Designing a nanobody against a Photorhabdus hemagglutinin repeat protein

The target was a hemagglutinin repeat-containing protein from Photorhabdus sp. CRI-LC, or possibly one domain of it. The binder was a nanobody of 122 residues, and its site lay across several strands of the target and their adjoining loops.

Target sequence: MFDKSNTITLNAGHEIDVSQIKLAAQKNLTLIAGKGITARQTRLKGENIELLAREGDIRLPMGVEDSSHISASNNVQMFASNKLDLQGVLFDKANNITLNAGHEINADRVK

Starting nanobody: QVQLQESGGGLVQAGGSLRLSCAAAGRTSSIYFVGWFRQAPGKEREFVGTMSKLTGATYYADSVKGRFIISRDNAKNTVYLQMNSLKPEDTAVYYCAANTGPGFSDKSYDYWGQGTQVTVSS

Residues are numbered sequentially along each chain, not by an antibody scheme. The target's site combined the hydrophobic side chains of I32, L52 and F79, the charges of E50 and R54, and polar residues such as T30, Q77 and N100. All structures and outcomes described here were computed, not measured. Each trial mutated the current lead, meaning the best nanobody so far, which at first was the starting design.

1. L54S in CDR2 was combined with F104Y in CDR3. L54 had rested on the target's N48, N75 and Q77, and F104 on its L52, A53, R54, F79 and A80. Against the current lead, the variant lost heavily on predicted affinity. It could not be placed reliably on the target. Shortening the leucine or adding a hydroxyl to the ring might each have spoiled the fit, but their effects could not be separated.

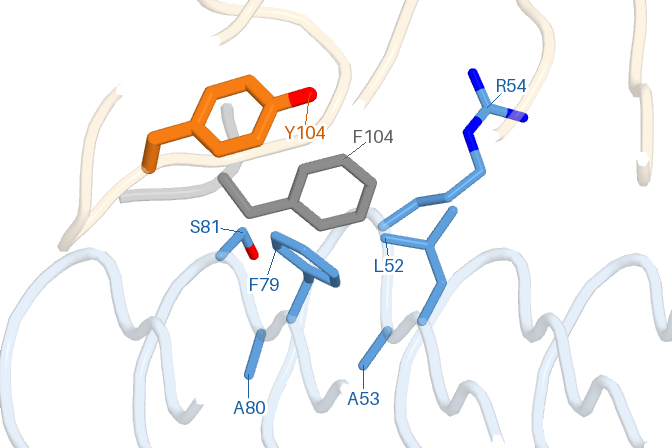
The binder's F104Y mutation, with the old side chain in gray, the new one in orange, and target residues L52, A53, R54, F79, A80 and S81 in blue. The close-ups each come from a single predicted structure, whose polar contacts are dashed; the description keeps to bonds found in a majority of the models.

2. Y32G removed a CDR1 side chain that had lain against the target's F79 and T98. When it was introduced into the current lead, predicted binding was greatly weakened. No trustworthy bound arrangement emerged. Glycine offers no side-chain surface and loosens the backbone, and either could have contributed.

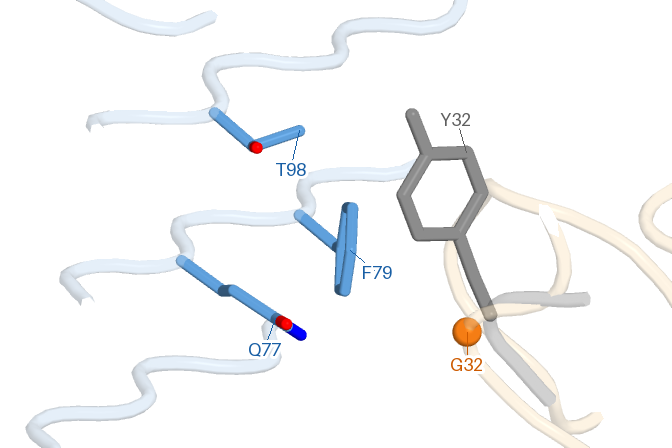
The binder's Y32G mutation beside target residues Q77, F79 and T98.

3. Y32N put a small polar amide in place of the same tyrosine, next to the target's F79 and T98. Carrying it, the nanobody was predicted to bind far worse than the current lead. Its position on the target was again uncertain, and asparagine was probably a poor substitute for the broad face of a ring.

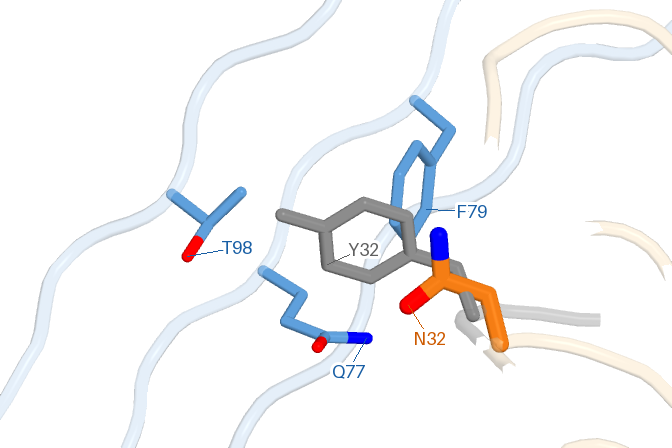
The binder's Y32N mutation beside target residues Q77, F79 and T98.

4. Y59W enlarged an aromatic residue in CDR2 that had touched the target's I32, G34 and R54. Against the current lead, the variant won on predicted affinity, and Y59W was carried forward. The tryptophan lay against the target's L52 and R54. Its larger ring system probably helped by reaching the hydrophobic leucine while staying beside the arginine, whose flat charged group often pairs well with aromatic rings.

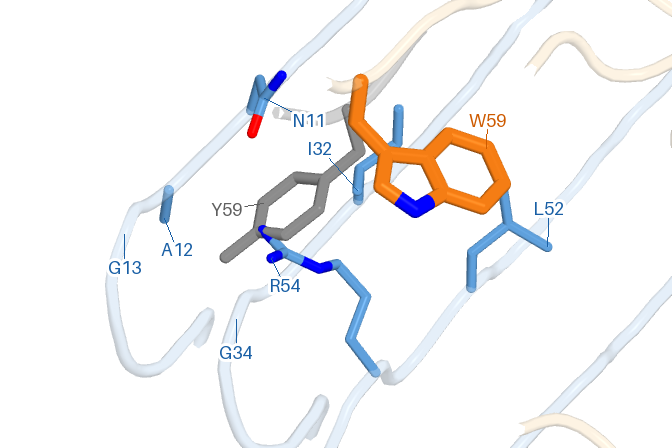
The binder's Y59W mutation among target residues including I32, G34, L52 and R54.

5. K53R exchanged one positive side chain for another at a CDR2 position with no lasting contact with the target. With this mutation in the current lead, predicted binding was left essentially unchanged. Arginine found no stable partner either, which likely explained the tie, and K53 was kept.

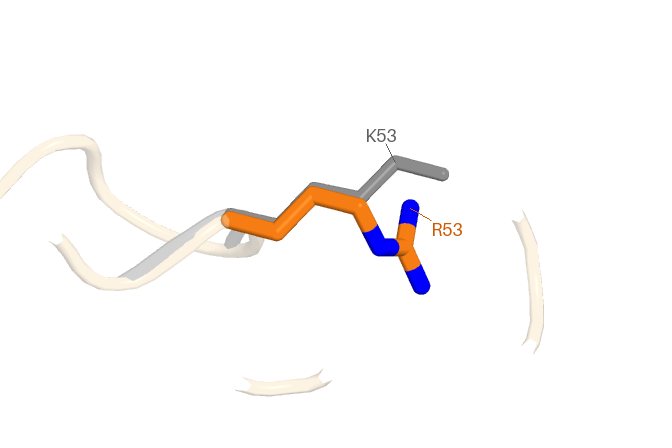
The binder's K53R mutation, with no target residue near enough to be drawn.

6. A57T added a hydroxyl and a methyl group to a CDR2 alanine that had sat against the target's T30. Carrying A57T, the nanobody was predicted to bind better, and it became the current lead. The threonine stayed against T30, formed a hydrogen bond to it, and also reached the target's I32. A partly polar, partly nonpolar side chain seemed well matched to a spot where a hydroxyl lay beside a hydrocarbon surface.

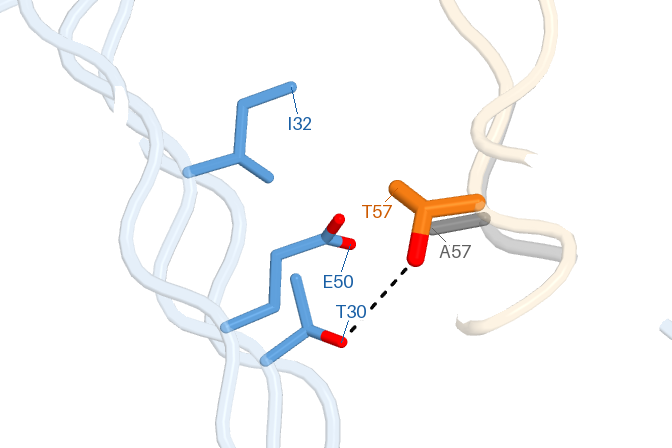
The binder's A57T mutation with target residues T30, I32 and E50.

7. Y32H and L54F were made together. The tyrosine had contacted the target's F79 and T98, and the leucine its N48, N75 and Q77. Against the current lead, the pair lost by a wide margin on computed affinity. The modelled complex was too uncertain for contacts to be read. Histidine is smaller and more polar than tyrosine, and phenylalanine is bulkier than leucine, so either or both could have fitted badly.

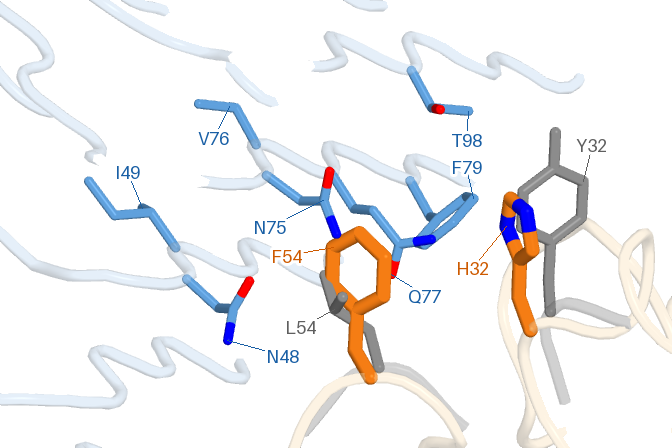
The binder's Y32H and L54F mutations with target residues including N48, N75, Q77, F79 and T98.

8. F33L in CDR1 was paired with L54D. F33 had pressed against the target's L52 and F79, while L54 had met the amide side chains of the target's N48, N75 and Q77. When both mutations entered the current lead, predicted binding was severely weakened. No dependable placement was found. The pair removed a ring from a hydrophobic patch and introduced a charge that would be costly to bury, but this trial could not apportion the loss.

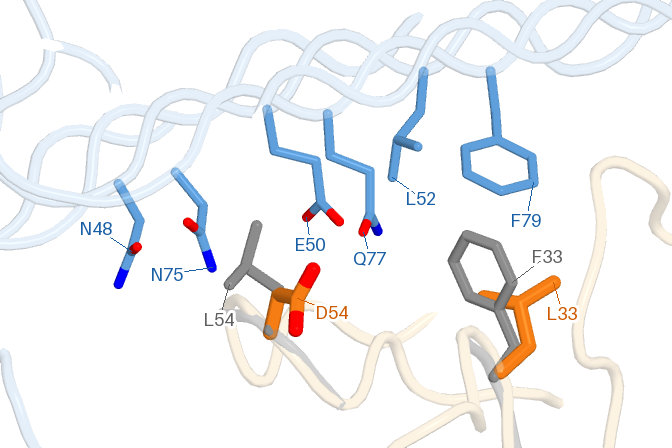
The binder's F33L and L54D mutations, overlaid on the earlier design's pose, with target residues N48, E50, L52, N75, Q77 and F79.

9. W59F and F104L reduced the size of two large side chains. In the current lead, W59 touched the target's I32, L52 and R54, and F104 its L52, A53, F79, A80 and S81. Carrying both mutations, the nanobody was predicted to bind worse. F59 no longer reached L52, L104 retained only L52 and F79, and the binder's T57 came away from the target's I32. Thinner packing was the likely cause, though neither mutation could be singled out.

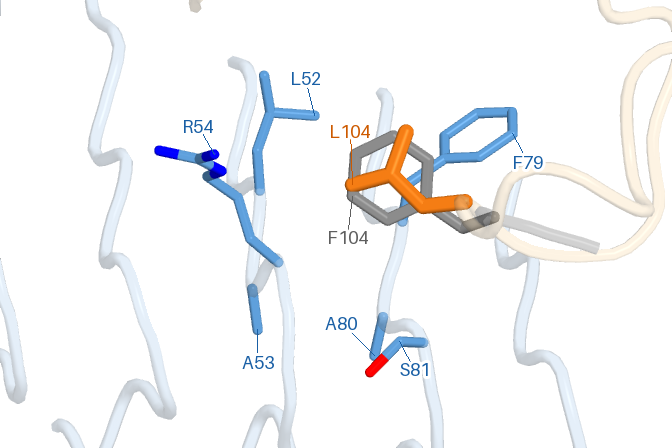
The binder's F104L mutation with target residues L52, A53, R54, F79, A80 and S81.

10. Y32M replaced the ring beside the target's F79 and T98 with a flexible hydrophobic chain. Against the current lead, the variant lost heavily on predicted affinity. Methionine still touched both residues, but the contacts of CDR3 changed. The binder's G103 lost its backbone hydrogen bond to the target's N100, P102 came against N100, and F104 parted from the target's A80 and S81. Hydrophobicity alone therefore seemed insufficient at position 32, and the ring may also have helped to position CDR3.

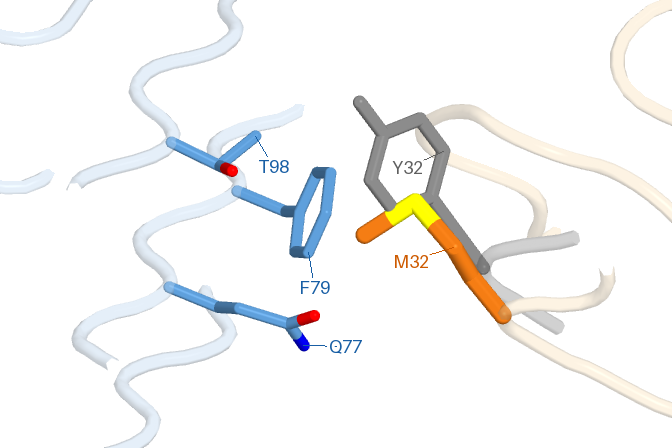
The binder's Y32M mutation beside target residues Q77, F79 and T98.

11. Y32N was tried again, now alongside the retained Y59W and A57T, with the tyrosine still resting on the target's F79 and T98. When it was introduced into the current lead, predicted binding was weakened. Asparagine touched F79 but not T98, and the binder's T57 lost contact with the target's I32. The penalty was milder than in trial 3, perhaps because the revised CDR2 helped to hold the complex together. The contacts did not clearly explain why asparagine fared less badly than methionine.

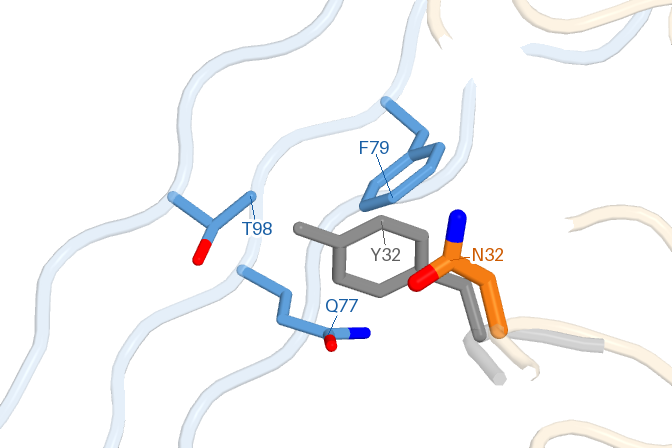
The binder's Y32N mutation with target residues Q77, F79 and T98.

12. N99L and D110N altered two CDR3 residues, neither of which had consistently touched the target. Carrying both, the nanobody was predicted to bind better than the current lead, and both were carried forward. L99 only grazed the target's F79, and N110 still had no regular partner on the target. Elsewhere, the binder's T57 gained a hydrogen bond to the target's E50. Added hydrophobic surface near F79 or a subtle change in loop shape might have helped, but the contacts gave no firm explanation, and the credit belonged to the pair.

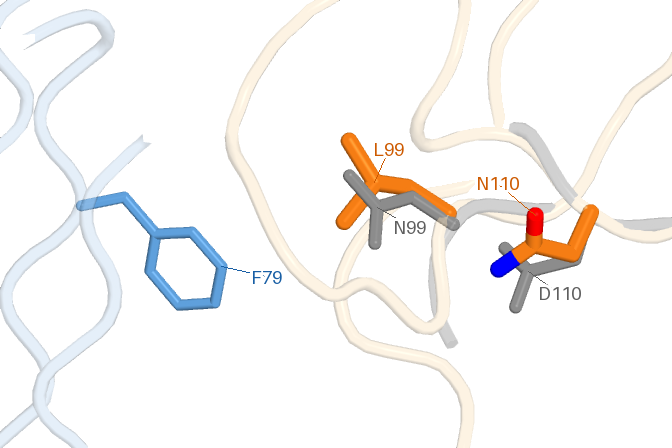
The binder's N99L and D110N mutations with target residue F79.

13. G101E placed an acidic side chain on a CDR3 glycine that, in the current lead, only brushed the target's N100. Against that lead, the variant lost on predicted affinity. Glutamate made the same marginal contact, so the contacts did not account for the loss. The loop may have needed the backbone freedom of glycine, or tolerated the charge poorly.

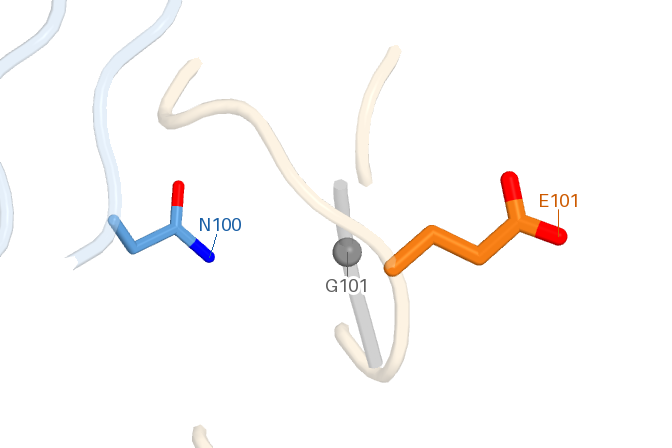
The binder's G101E mutation near target residue N100.

14. Y32F removed just the hydroxyl from the tyrosine lying on the target's F79 and T98. When it was introduced into the current lead, predicted binding stayed about the same, and Y32 was retained. Phenylalanine preserved both contacts. Read with the glycine, asparagine and methionine variants, this suggested that the six-membered aromatic ring mattered and the hydroxyl added little.

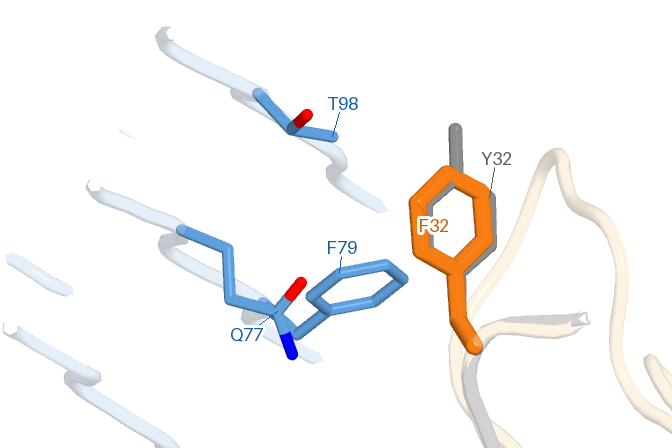
The binder's Y32F mutation beside target residues Q77, F79 and T98.

15. F104Y, this time alone, added a hydroxyl to the ring seated among the target's L52, A53, F79, A80 and S81. Carrying it, the nanobody was predicted to bind worse than the current lead. Tyrosine kept L52 and F79 and met the target's R54, but gave up A53, A80 and S81. The binder's L99 settled against F79, while its T57 lost the hydrogen bond to the target's E50. The extra hydroxyl probably kept the ring from sitting as snugly.

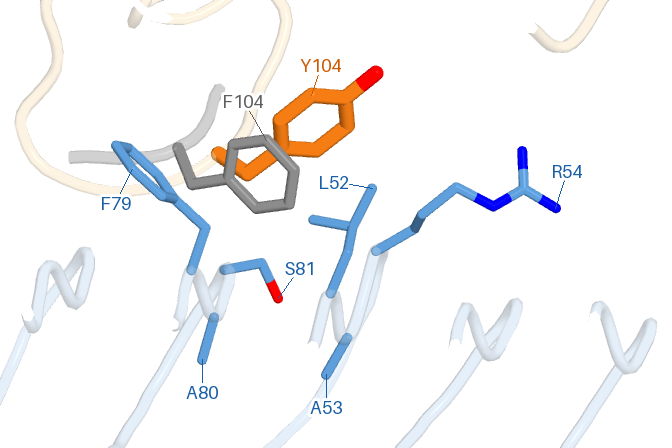
The binder's F104Y mutation with target residues L52, A53, R54, F79, A80 and S81.

16. S52G removed the CDR2 side chain that had been hydrogen-bonded to the target's E50 from position 52. Against the current lead, the variant lost on computed affinity. Glycine made no lasting contact, and the binder's T55 lost a backbone hydrogen bond to the target's N28, although its Y32 gained contact with the target's Q77. The serine likely both satisfied the carboxylate and steadied the neighbouring turn.

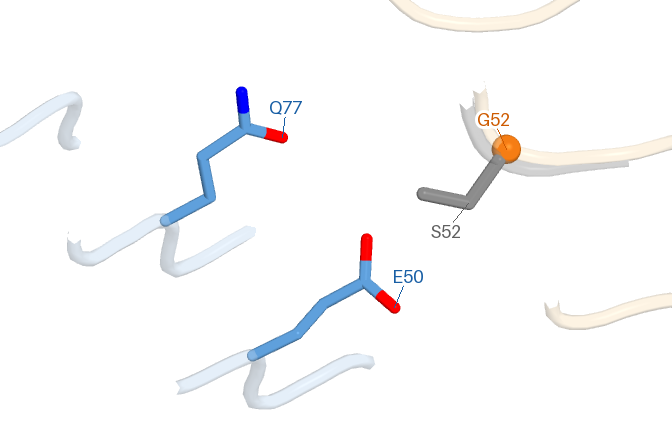
The binder's S52G mutation with target residues E50 and Q77.

17. P102T replaced a CDR3 proline in glancing contact with the target's N100. With this mutation in the current lead, predicted binding was essentially unaltered, and the proline stayed. Threonine skimmed the target's N100 and A101, and the binder's G101 gained a backbone hydrogen bond to N100. That bond brought no clear benefit, possibly because losing the rigidity of proline offset it.

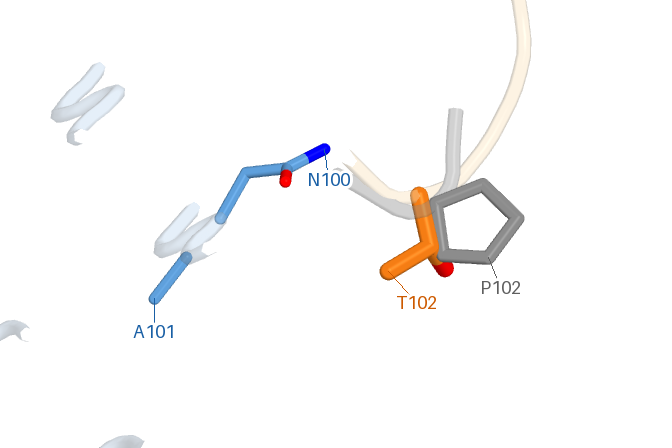
The binder's P102T mutation near target residues N100 and A101.

18. F33L, now on its own, put a branched aliphatic side chain in place of the ring that spanned the target's L52 and F79. Carrying it, the nanobody was predicted to bind far worse than the current lead. Leucine reached only F79. The binder's F104 also lost contact with the target's A53, and its T57 lost the hydrogen bond to the target's E50. The phenylalanine appeared to fill the hydrophobic patch and support its neighbours in a way that leucine could not.

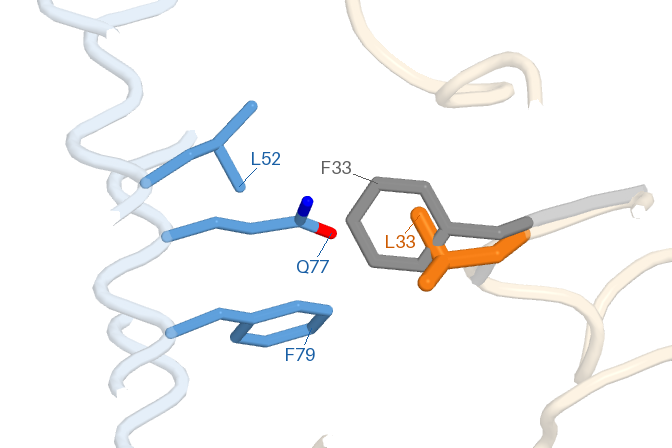
The binder's F33L mutation with target residues L52, Q77 and F79.

19. W59E substituted a negative side chain for the tryptophan covering the target's I32, L52 and R54. Against the current lead, the variant lost by a large margin on predicted affinity. Glutamate lay against R54 and formed a salt bridge with it, but no longer touched I32 or L52. Elsewhere, the binder's F47 and L99 gained contact with the target's R54 and F79 respectively, while T57 lost its bond to the target's E50 and F104 left the target's S81. A charge pair, which must compete with water, apparently could not repay the lost hydrophobic packing.

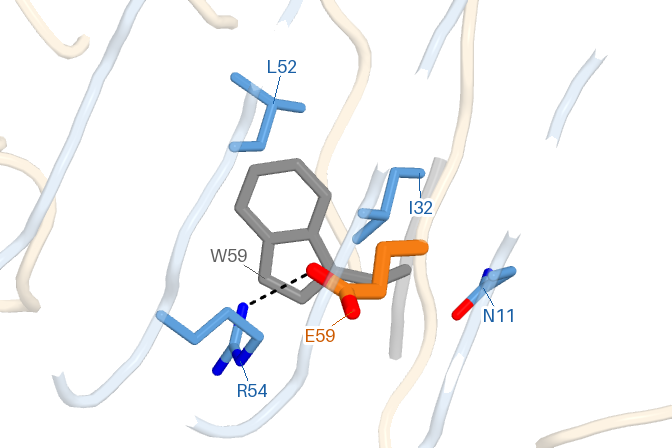
The binder's W59E mutation with target residues N11, I32, L52 and R54.

The best design overall was the one made in trial 12, which carried A57T, Y59W, N99L and D110N. It was predicted to bind far better than the starting nanobody, and its interface was modelled with confidence.

Final nanobody: QVQLQESGGGLVQAGGSLRLSCAAAGRTSSIYFVGWFRQAPGKEREFVGTMSKLTGTTWYADSVKGRFIISRDNAKNTVYLQMNSLKPEDTAVYYCAALTGPGFSDKSYNYWGQGTQVTVSS

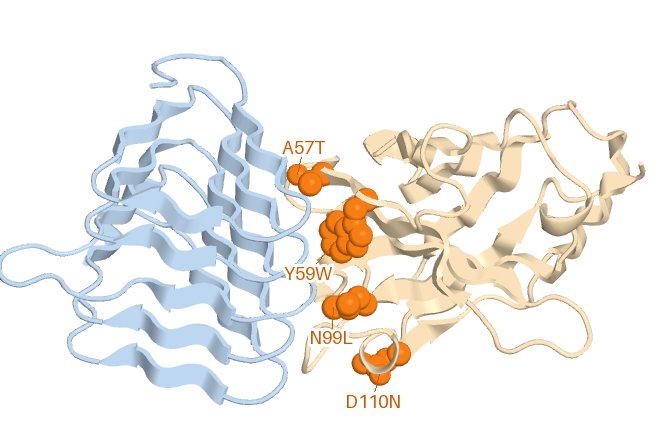
The whole final complex, with the target in pale blue, the binder in pale orange, and the side chains that differ from the start as orange spheres.

Above all, the predictions favored aromatic side chains over the target's hydrophobic patch of I32, L52 and F79. In the binder, this meant tyrosine or phenylalanine at 32, phenylalanine at 33 and 104, and tryptophan at 59, where it also lay against the target's R54. Beside that patch, they favored small hydroxyl-bearing residues in CDR2, with S52, T55 and T57 hydrogen-bonding to the target's E50 and T57 also engaging its T30 and I32. In CDR3, they favored glycine over glutamate at 101 and the pairing of L99 with N110, while the backbone of G103 bonded to the target's N100. Leucine remained the safest choice at binder position 54, although its replacements were only tested alongside other mutations, and positions 53 and 102 each tolerated the substitution tried.

The changes to avoid, by these predictions, were replacing the interface rings with smaller or more flexible side chains, adding a hydroxyl at 104, removing the one at 52, and trading the broad surface of W59 for a salt bridge.